Shaping a minibinder against a Nitrospinota cytochrome c

The starting design was a helical minibinder of 64 residues, set against a cytochrome c from Nitrospinota. Structures and effects on binding were all computational predictions, and none was measured.

Target sequence: MRRQRRVRIWVRGIMVFFAGGLFLGSSVWAEESGQCPQPRFTGKAPDAVYNLKNPLEPNPENLSAGEVLFQNRAKPMPCKMCHGVKGDGQGPMSKGFDPPPRNFTCAQTINGVPDGQLFWIIQNGSPGTGMLAFKSLKDDQVWQVVLFIRKLVQP

Starting binder sequence: DEFFSEYDEEQMDKFFAHFEKLSPKDQRDVIREFKAIVEKDGDLDEEEKEELYDLIERLERRRR

Structure prediction before any mutation:
Amino acid sequence: MRRQRRVRIWVRGIMVFFAGGLFLGSSVWAEESGQCPQPRFTGKAPDAVYNLKNPLEPNPENLSAGEVLFQNRAKPMPCKMCHGVKGDGQGPMSKGFDPPPRNFTCAQTINGVPDGQLFWIIQNGSPGTGMLAFKSLKDDQVWQVVLFIRKLVQP
Amino acid sequence: DEFFSEYDEEQMDKFFAHFEKLSPKDQRDVIREFKAIVEKDGDLDEEEKEELYDLIERLERRRR
Repeated sequence: MRRQRRVRIWVRGIMVFFAGGLFLGSSVWAEESGQCPQPRFTGKAPDAVYNLKNPLEPNPENLSAGEVLFQNRAKPMPCKMCHGVKGDGQGPMSKGFDPPPRNFTCAQTINGVPDGQLFWIIQNGSPGTGMLAFKSLKDDQVWQVVLFIRKLVQP
Repeated sequence: DEFFSEYDEEQMDKFFAHFEKLSPKDQRDVIREFKAIVEKDGDLDEEEKEELYDLIERLERRRR
């Protein structure tokens, strides 16, 4: 026997009125630190970059280099400071960012994001957010970080 | 092109500004993570260690 669990979705309307008029309210869901999925839109890369696939093989050398950058060596600071050692978006710097850092462990968020989009956001940051631009990283270093990010995804 | 790190300084200023808004506990956690890099990454050369020690000292001056 299969039990279906009903997921309760709580919707808060911004504005709902009954007397004399009907207003369509929209629900606003505050994004929480470490939320999965994170449905917010992130500014899209130019098409040429957006459609790029990671040119690097996910071999041990590239994955190790990506991990070292992510955890220890990326400039201006290691990715883990915001994204956390496990990439869950809950690093020690993460508090007070709006939106919160991406949770890279979330398949529903990350599997639909092209390699070129991740590459672009790392190099250029995300304007209006706390995501810094990593302009001093070489292209291959950014691609190595993207490889490592893909390894953080939880099925 | 070679010597212009103004962009890295701008990013570091954003980092420090956010750090200053953190709770004392979260600030200690940030500093702890940088100290762990110095202690555990055996491949750091002396210049890299000096850069991290300088960063740690700058964070200690800015903490609540």

The binder lay mainly across target loops. From its second and third helices, Phe15, Phe19, Val30 and Phe34 covered a patch formed by the target's Met77, Met81 and Met93. At one end, binder Gln11 hydrogen-bonded to the backbone of target Ala133. Around the rim, the binder's Asp26, Glu33, Glu48 and Glu51 formed salt bridges with the target's Lys95, Lys80, Arg73 and Lys75, respectively. Each trial applied binder mutations to the best design so far, called the baseline, and was judged against it.

The first trial combined Y7H, L22Q and L44F, and predicted affinity decreased. Binder Phe44 reached the target's Asn72, Pro78 and Lys80, but the pose shifted. Gln22 gave up the leucine's packing on target Met93 and Lys95, and His7 lost touch with target Ala133. The new aromatic contacts may not have repaid these losses.

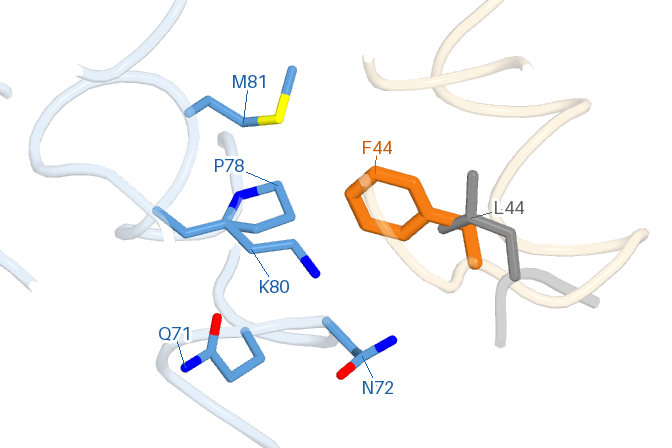
L44F near target Asn72, Pro78 and Lys80, with the old binder overlaid on the new pose, the old side chain gray, the new one orange and target residues blue. These views use one predicted model apiece and draw its polar contacts as dashes; a bond that most other predictions lack is treated as absent in the text.

With Q11G, F34R and I37V, the predicted effect was strongly negative. Lacking a side chain, binder Gly11 lost the hydrogen bond to target Ala133, while Val37 scarcely reached target Asn72. Arg34 kept the phenylalanine's neighbors, but put a charge against target Met77, Pro78 and Met81, a nonpolar surface probably ill suited to it.

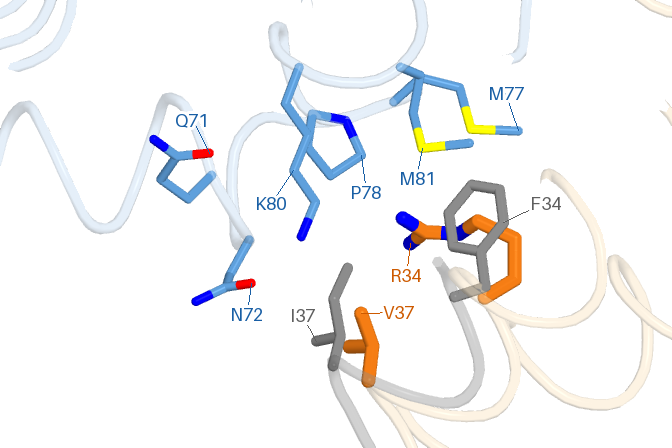
F34R and I37V beside target Asn72, Met77, Pro78 and Met81.

Q11F, I37Y and L44E together gave a far poorer predicted binder. No reliable pose emerged, so contacts could not explain the result. The set put aromatic rings where binder Gln11 had bonded to target Ala133 and Ile37 had rested on target Asn72 and Lys80, making crowding one possibility.

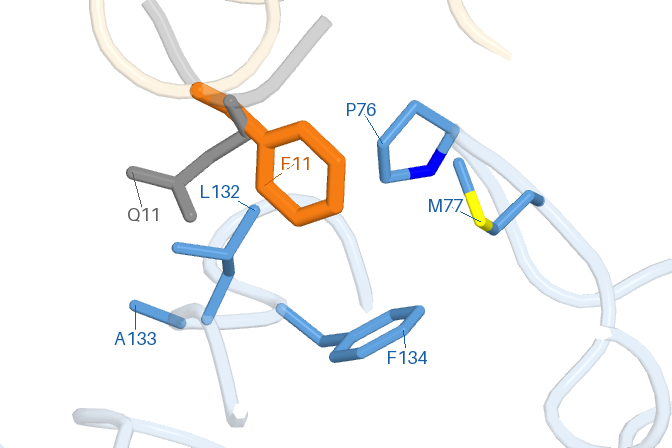
Q11F near target Pro76, Leu132 and Ala133.

The variant carrying F19L, L22E and E48R was predicted to bind much more weakly. Binder Arg48 found hydrogen bonds to the target backbone, but replaced a salt bridge to target Arg73 with a like-charge encounter. Glu22 similarly approached target Asp98, and Leu19 moved from target Met93 to Phe97 in a shifted pose. Repulsion at both places plausibly contributed.

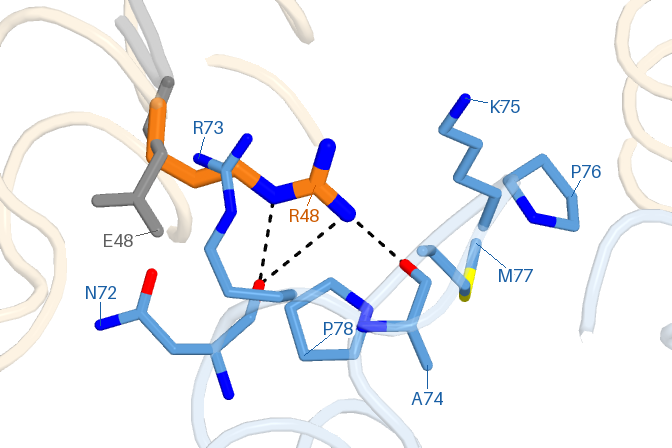
E48R near target Asn72, Arg73 and Ala74, with the old binder overlaid on the new pose.

Next came H18A, K25E and E51D, and predicted affinity increased. Binder Ala18 surrendered the histidine's hydrogen bonds to the backbone of target Met93 and Lys95, yet still rested on Gly96 and Phe97. Asp51 preserved the salt bridge to target Lys75, and position 25 had no stable contact before or after. A methyl group may fit this loop more comfortably than a ring, although no mutation was tested alone. All three entered the baseline.

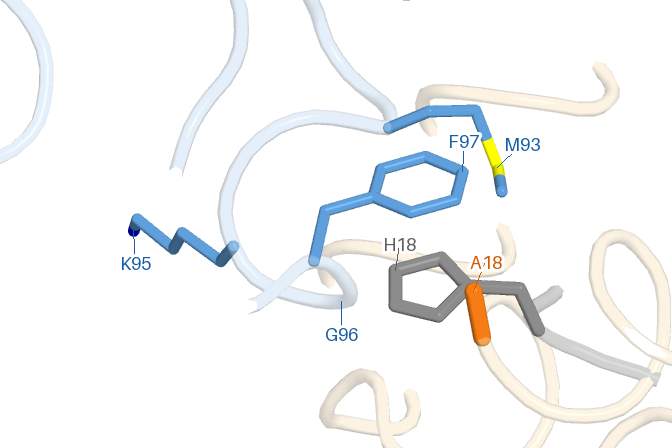
H18A beside target Met93, Lys95, Gly96 and Phe97.

For Y7L, F15Y and D26F, the predicted effect was sharply negative. In this baseline, binder Tyr7 lay on target Lys75 and Pro76 and hydrogen-bonded to Ser136; leucine kept none of this. Phe26 still touched target Lys95 but could not form a salt bridge. Tyr15 exchanged target Leu132 for Phe97 and brought a hydroxyl toward the methionines, where it may have been poorly accommodated.

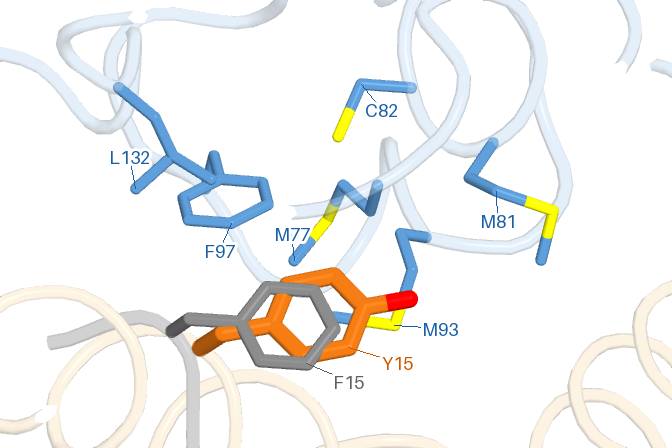
F15Y among target Met77, Met93, Phe97 and Leu132.

F19W, E48D and D51Q left predicted affinity essentially unchanged. Binder Asp48 switched its salt bridge from target Arg73 to Lys75, and Gln51, no longer paired with that lysine, hydrogen-bonded to the backbone of target Pro76. Trp19, despite its size, only grazed target Met93. Gains and losses seemed to balance, and the baseline was kept.

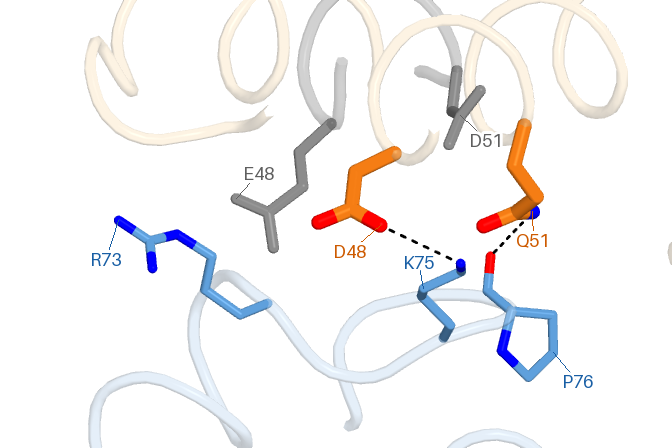
D51Q and E48D beside target Arg73, Lys75 and Pro76.

Introducing Y7K, E33S and L55F produced a poorer predicted binder. Binder Ser33 remained on target Met81, and Phe55 made firmer contact with target Met77 than leucine had. Lys7, however, lost all of the tyrosine's contacts with target Lys75, Pro76 and Ser136, the most evident candidate for the decline.

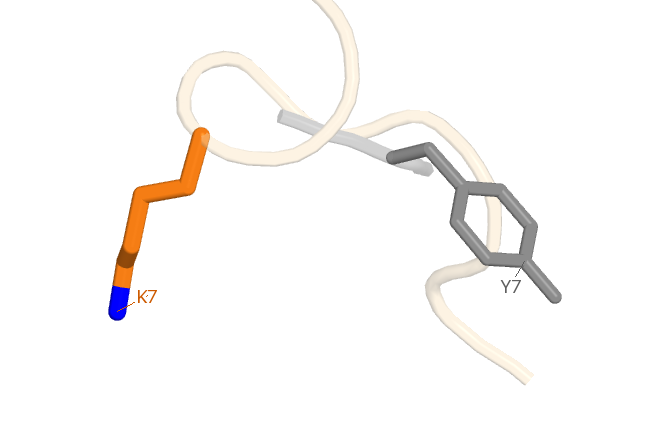
Y7K, with the old binder overlaid on the new pose and no target residue near enough to draw.

The combination of E6R, Q11E and F15I was predicted to bind more tightly. Binder Arg6 made a backbone hydrogen bond to target Lys75, where the glutamate had no lasting contact, and Glu11 retained the bond to target Ala133. Ile15 kept target Met77 and Leu132 while trading Met93 for Pro76. Binder Lys14 and Lys21 also settled onto target Leu132 and Gly96, respectively, suggesting that the smaller isoleucine may have helped the helix seat. These mutations were carried forward together.

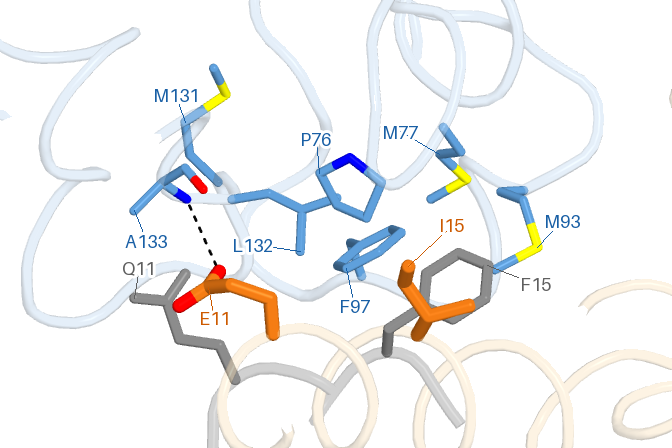
F15I and Q11E near target Pro76, Met77, Leu132 and Ala133.

With D43G, L44M and E48L, the predicted effect was positive. Binder Gly43 shed the aspartate's contacts with target Val68 and Asn72 but kept its backbone hydrogen bond to Arg73, while Met44 only brushed the target. Leu48 exchanged a salt bridge for packing on target Arg73 and Lys75. Such basic residues have long hydrocarbon stems that a leucine can cover, and glycine may have eased the binder's turn, though the contributions could not be separated. This design became the baseline.

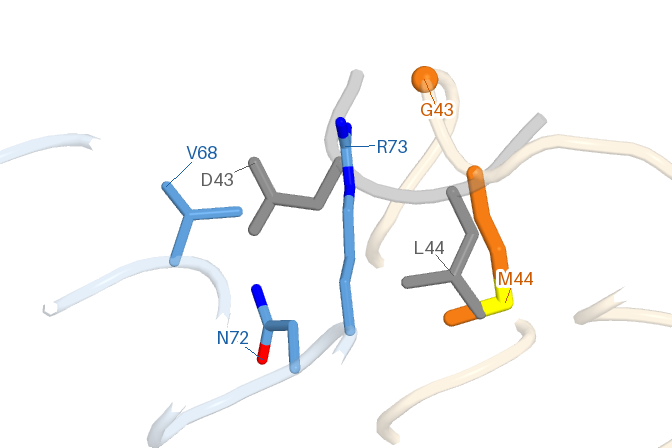
D43G and L44M beside target Val68, Asn72 and Arg73.

Predicted affinity fell steeply with A18L, I37F and G43Q. Binder Phe37 left target Asn72 and Pro78 and reached Val85 and Pro92 as the pose shifted. Leu18 lost target Gly96, and Gln43 lost the backbone bond to target Arg73. All three side chains had grown, and their bulk may have displaced the binder.

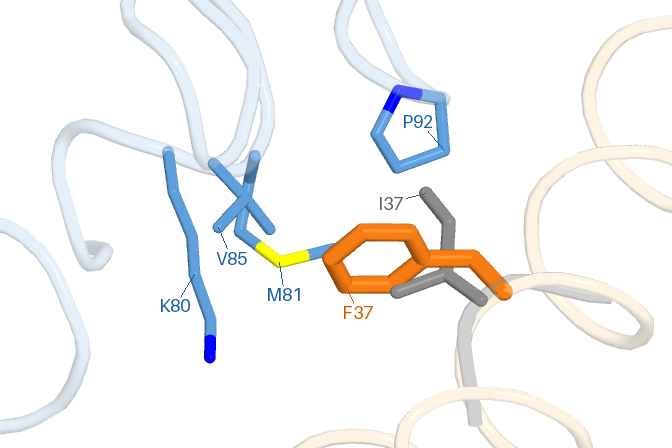
I37F near target Lys80, Met81, Val85 and Pro92, with the old binder overlaid on the new pose.

A18Y, K21T and G43W yielded a much poorer predicted binder. The complex could not be modelled with confidence, leaving the cause open. Large rings had replaced two very small binder residues, Ala18 against target Gly96 and Phe97, and Gly43 at target Arg73, so lack of room was a reasonable suspicion.

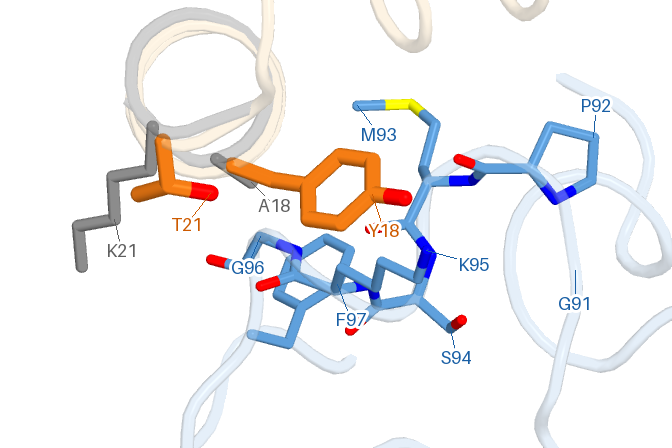
A18Y and K21T near target Gly96 and Phe97, with the variant overlaid on the earlier pose.

For F34Y, D45E and E47R, predicted affinity decreased. Binder Tyr34 kept target Met77 and Met81, and added Pro78 and a hydrogen bond to the backbone of Pro76. However, the binder's Asp45 and Glu47 had both formed salt bridges with target Lys75, and neither replacement held a contact. Losing those pairs may have outweighed the new bond.

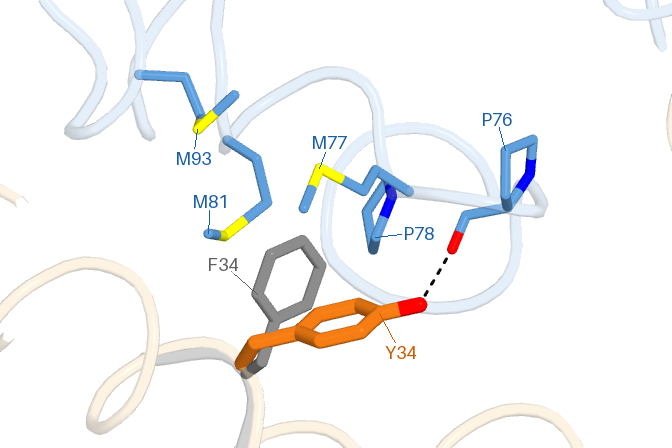
F34Y among target Pro76, Met77, Pro78 and Met81.

The set of A18Y, F34L and D41Y was predicted to bind more weakly. Binder Tyr18 stayed on target Phe97 but traded Gly96 for Gly130. Leu34 touched target Met81 without reaching Met77, and Tyr41 rested on target Asn72 in place of the aspartate's salt bridge to Arg73. Thinner cover of the methionines and the missing charge pair were both plausible costs.

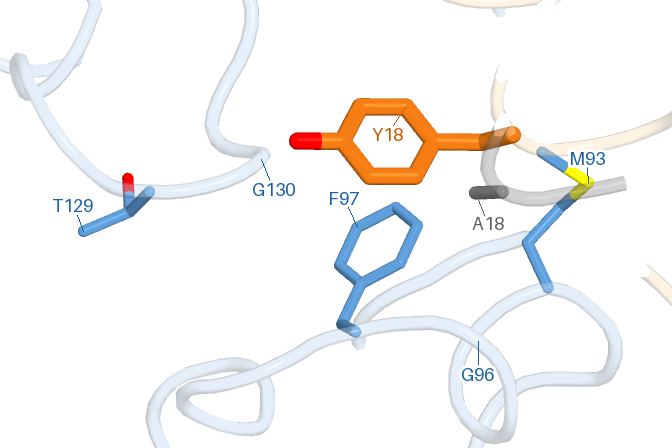
A18Y near target Gly96, Phe97 and Gly130.

K21E, D26E and L55N made little difference to predicted affinity. Binder Glu26 maintained the salt bridge to target Lys95, suggesting that either acid could serve. Glu21 loosened its contact with target Gly96, while Asn55 gained a hydrogen bond to the backbone of target Pro76. The baseline stood.

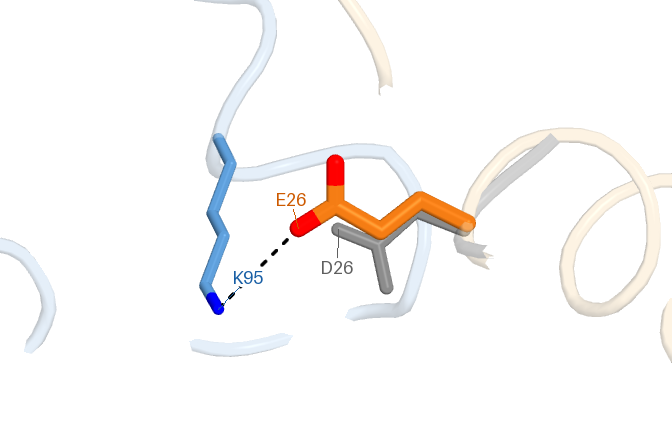
D26E beside target Lys95.

With L22M, F34P and I37V, the predicted effect was negative. Binder Pro34 left target Met77 and Met81 for Pro92 and Met93, and, lacking an amide hydrogen, may have disturbed its helix. Val37 lost target Asn72, Pro78 and Lys80, and Met22 slipped off target Met93. Much of the central packing had been rearranged.

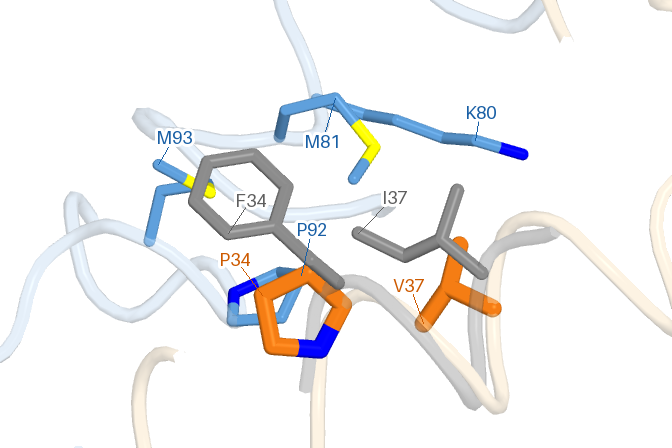
I37V and F34P near target Lys80, Met81, Pro92 and Met93, with the old binder overlaid on the new pose.

K14R, A18D and D45E reduced predicted affinity greatly. There was no dependable pose to interpret. Binder Lys14 had hydrogen-bonded to the backbone of target Met131, and Asp45 had paired with target Lys75. Either interaction could have suffered, and a carboxylate at binder position 18 would probably be costly to bury against target Gly96 and Phe97.

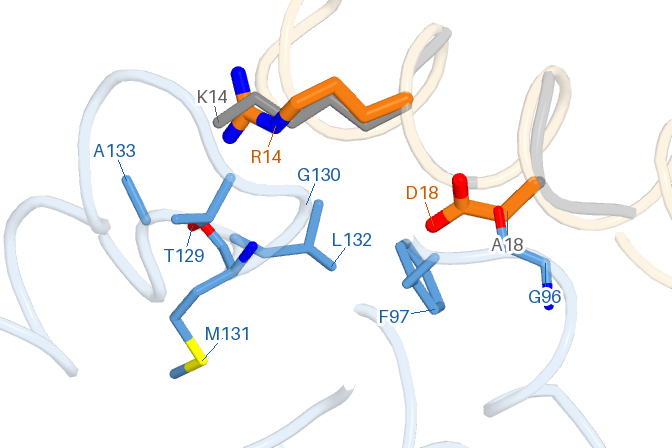
K14R and A18D near target Gly96, Phe97 and Met131, with the variant overlaid on the earlier pose.

The variant with K21T, L22M and D26K was a poorer predicted binder. Charge reversal removed the salt bridge to target Lys95, leaving binder Lys26 against target Pro92. Met22 kept target Met93 but also let go of Lys95, and Thr21 hardly met target Gly96. A looser hold on this loop was the likely cost.

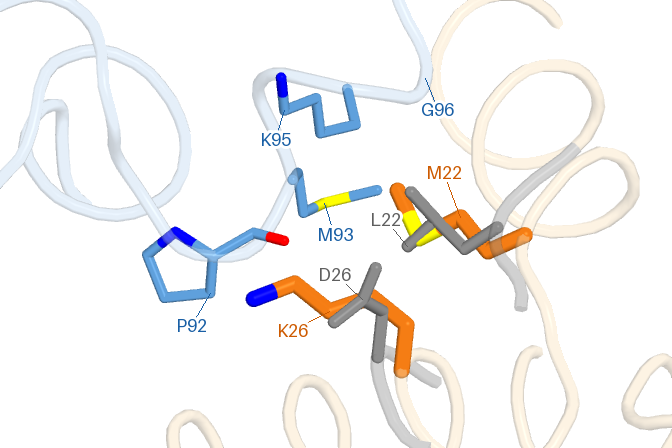
L22M and D26K near target Pro92, Met93 and Lys95.

Y7F, L22E and F34M had a strongly negative predicted effect. Without a credible pose, no individual cause could be identified. The set removed the hydroxyl from binder Tyr7, charged a position that had packed on target Met93 and Lys95, and took away the ring covering target Met77 and Met81.

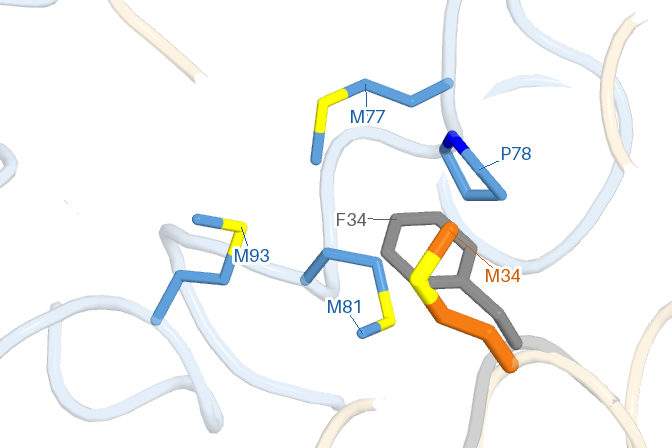
F34M near target Met77, Pro78 and Met81, with the variant overlaid on the earlier pose.

The best design was therefore the baseline from the tenth trial, carrying E6R, Q11E, F15I, H18A, K25E, D43G, L44M, E48L and E51D. It had a confidently modelled interface and was predicted to bind far more tightly than the starting design.

Final binder sequence: DEFFSRYDEEEMDKIFAAFEKLSPEDQRDVIREFKAIVEKDGGMDEELKEDLYDLIERLERRRR

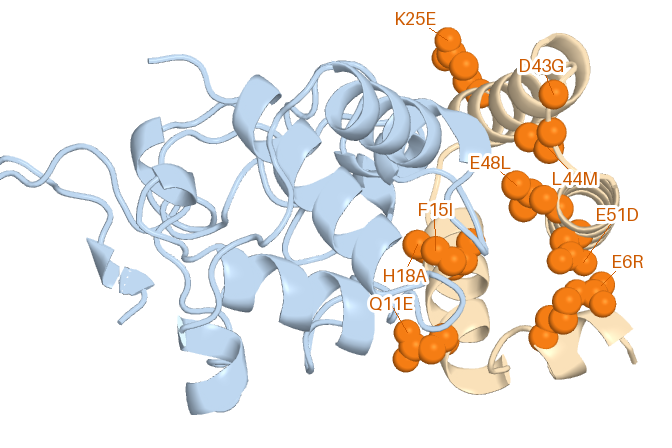
The whole final complex, with the target pale blue, the binder pale orange and side chains differing from the start shown as orange spheres.

Because mutations came in groups, the preferences of single positions remained inferences. The predictions favored a nonpolar center, with binder Ile15, Leu22, Val30, Phe34 and Ile37 covering the target's Met77, Met81, Met93 and their neighbors. Every set that replaced Leu22, Phe34 or Ile37 fared worse, as did every set that replaced Tyr7. They also favored small residues close to the target's loops: alanine at binder position 18, against Gly96 and Phe97, and glycine at 43, against Arg73.

At the rim, the predictions favored glutamine or glutamate at binder position 11 for the backbone of target Ala133, with binder Lys14 bonding to that of target Met131. The target's basic residues were best met by acids, at binder position 26 for Lys95, 41 for Arg73, and 45 and 47 for Lys75, with Leu48 packing alongside the latter two target residues. The features to avoid, by these predictions, were bulk at binder positions 18 and 43, charge in the nonpolar center, and positive side chains facing the target's arginine and lysines.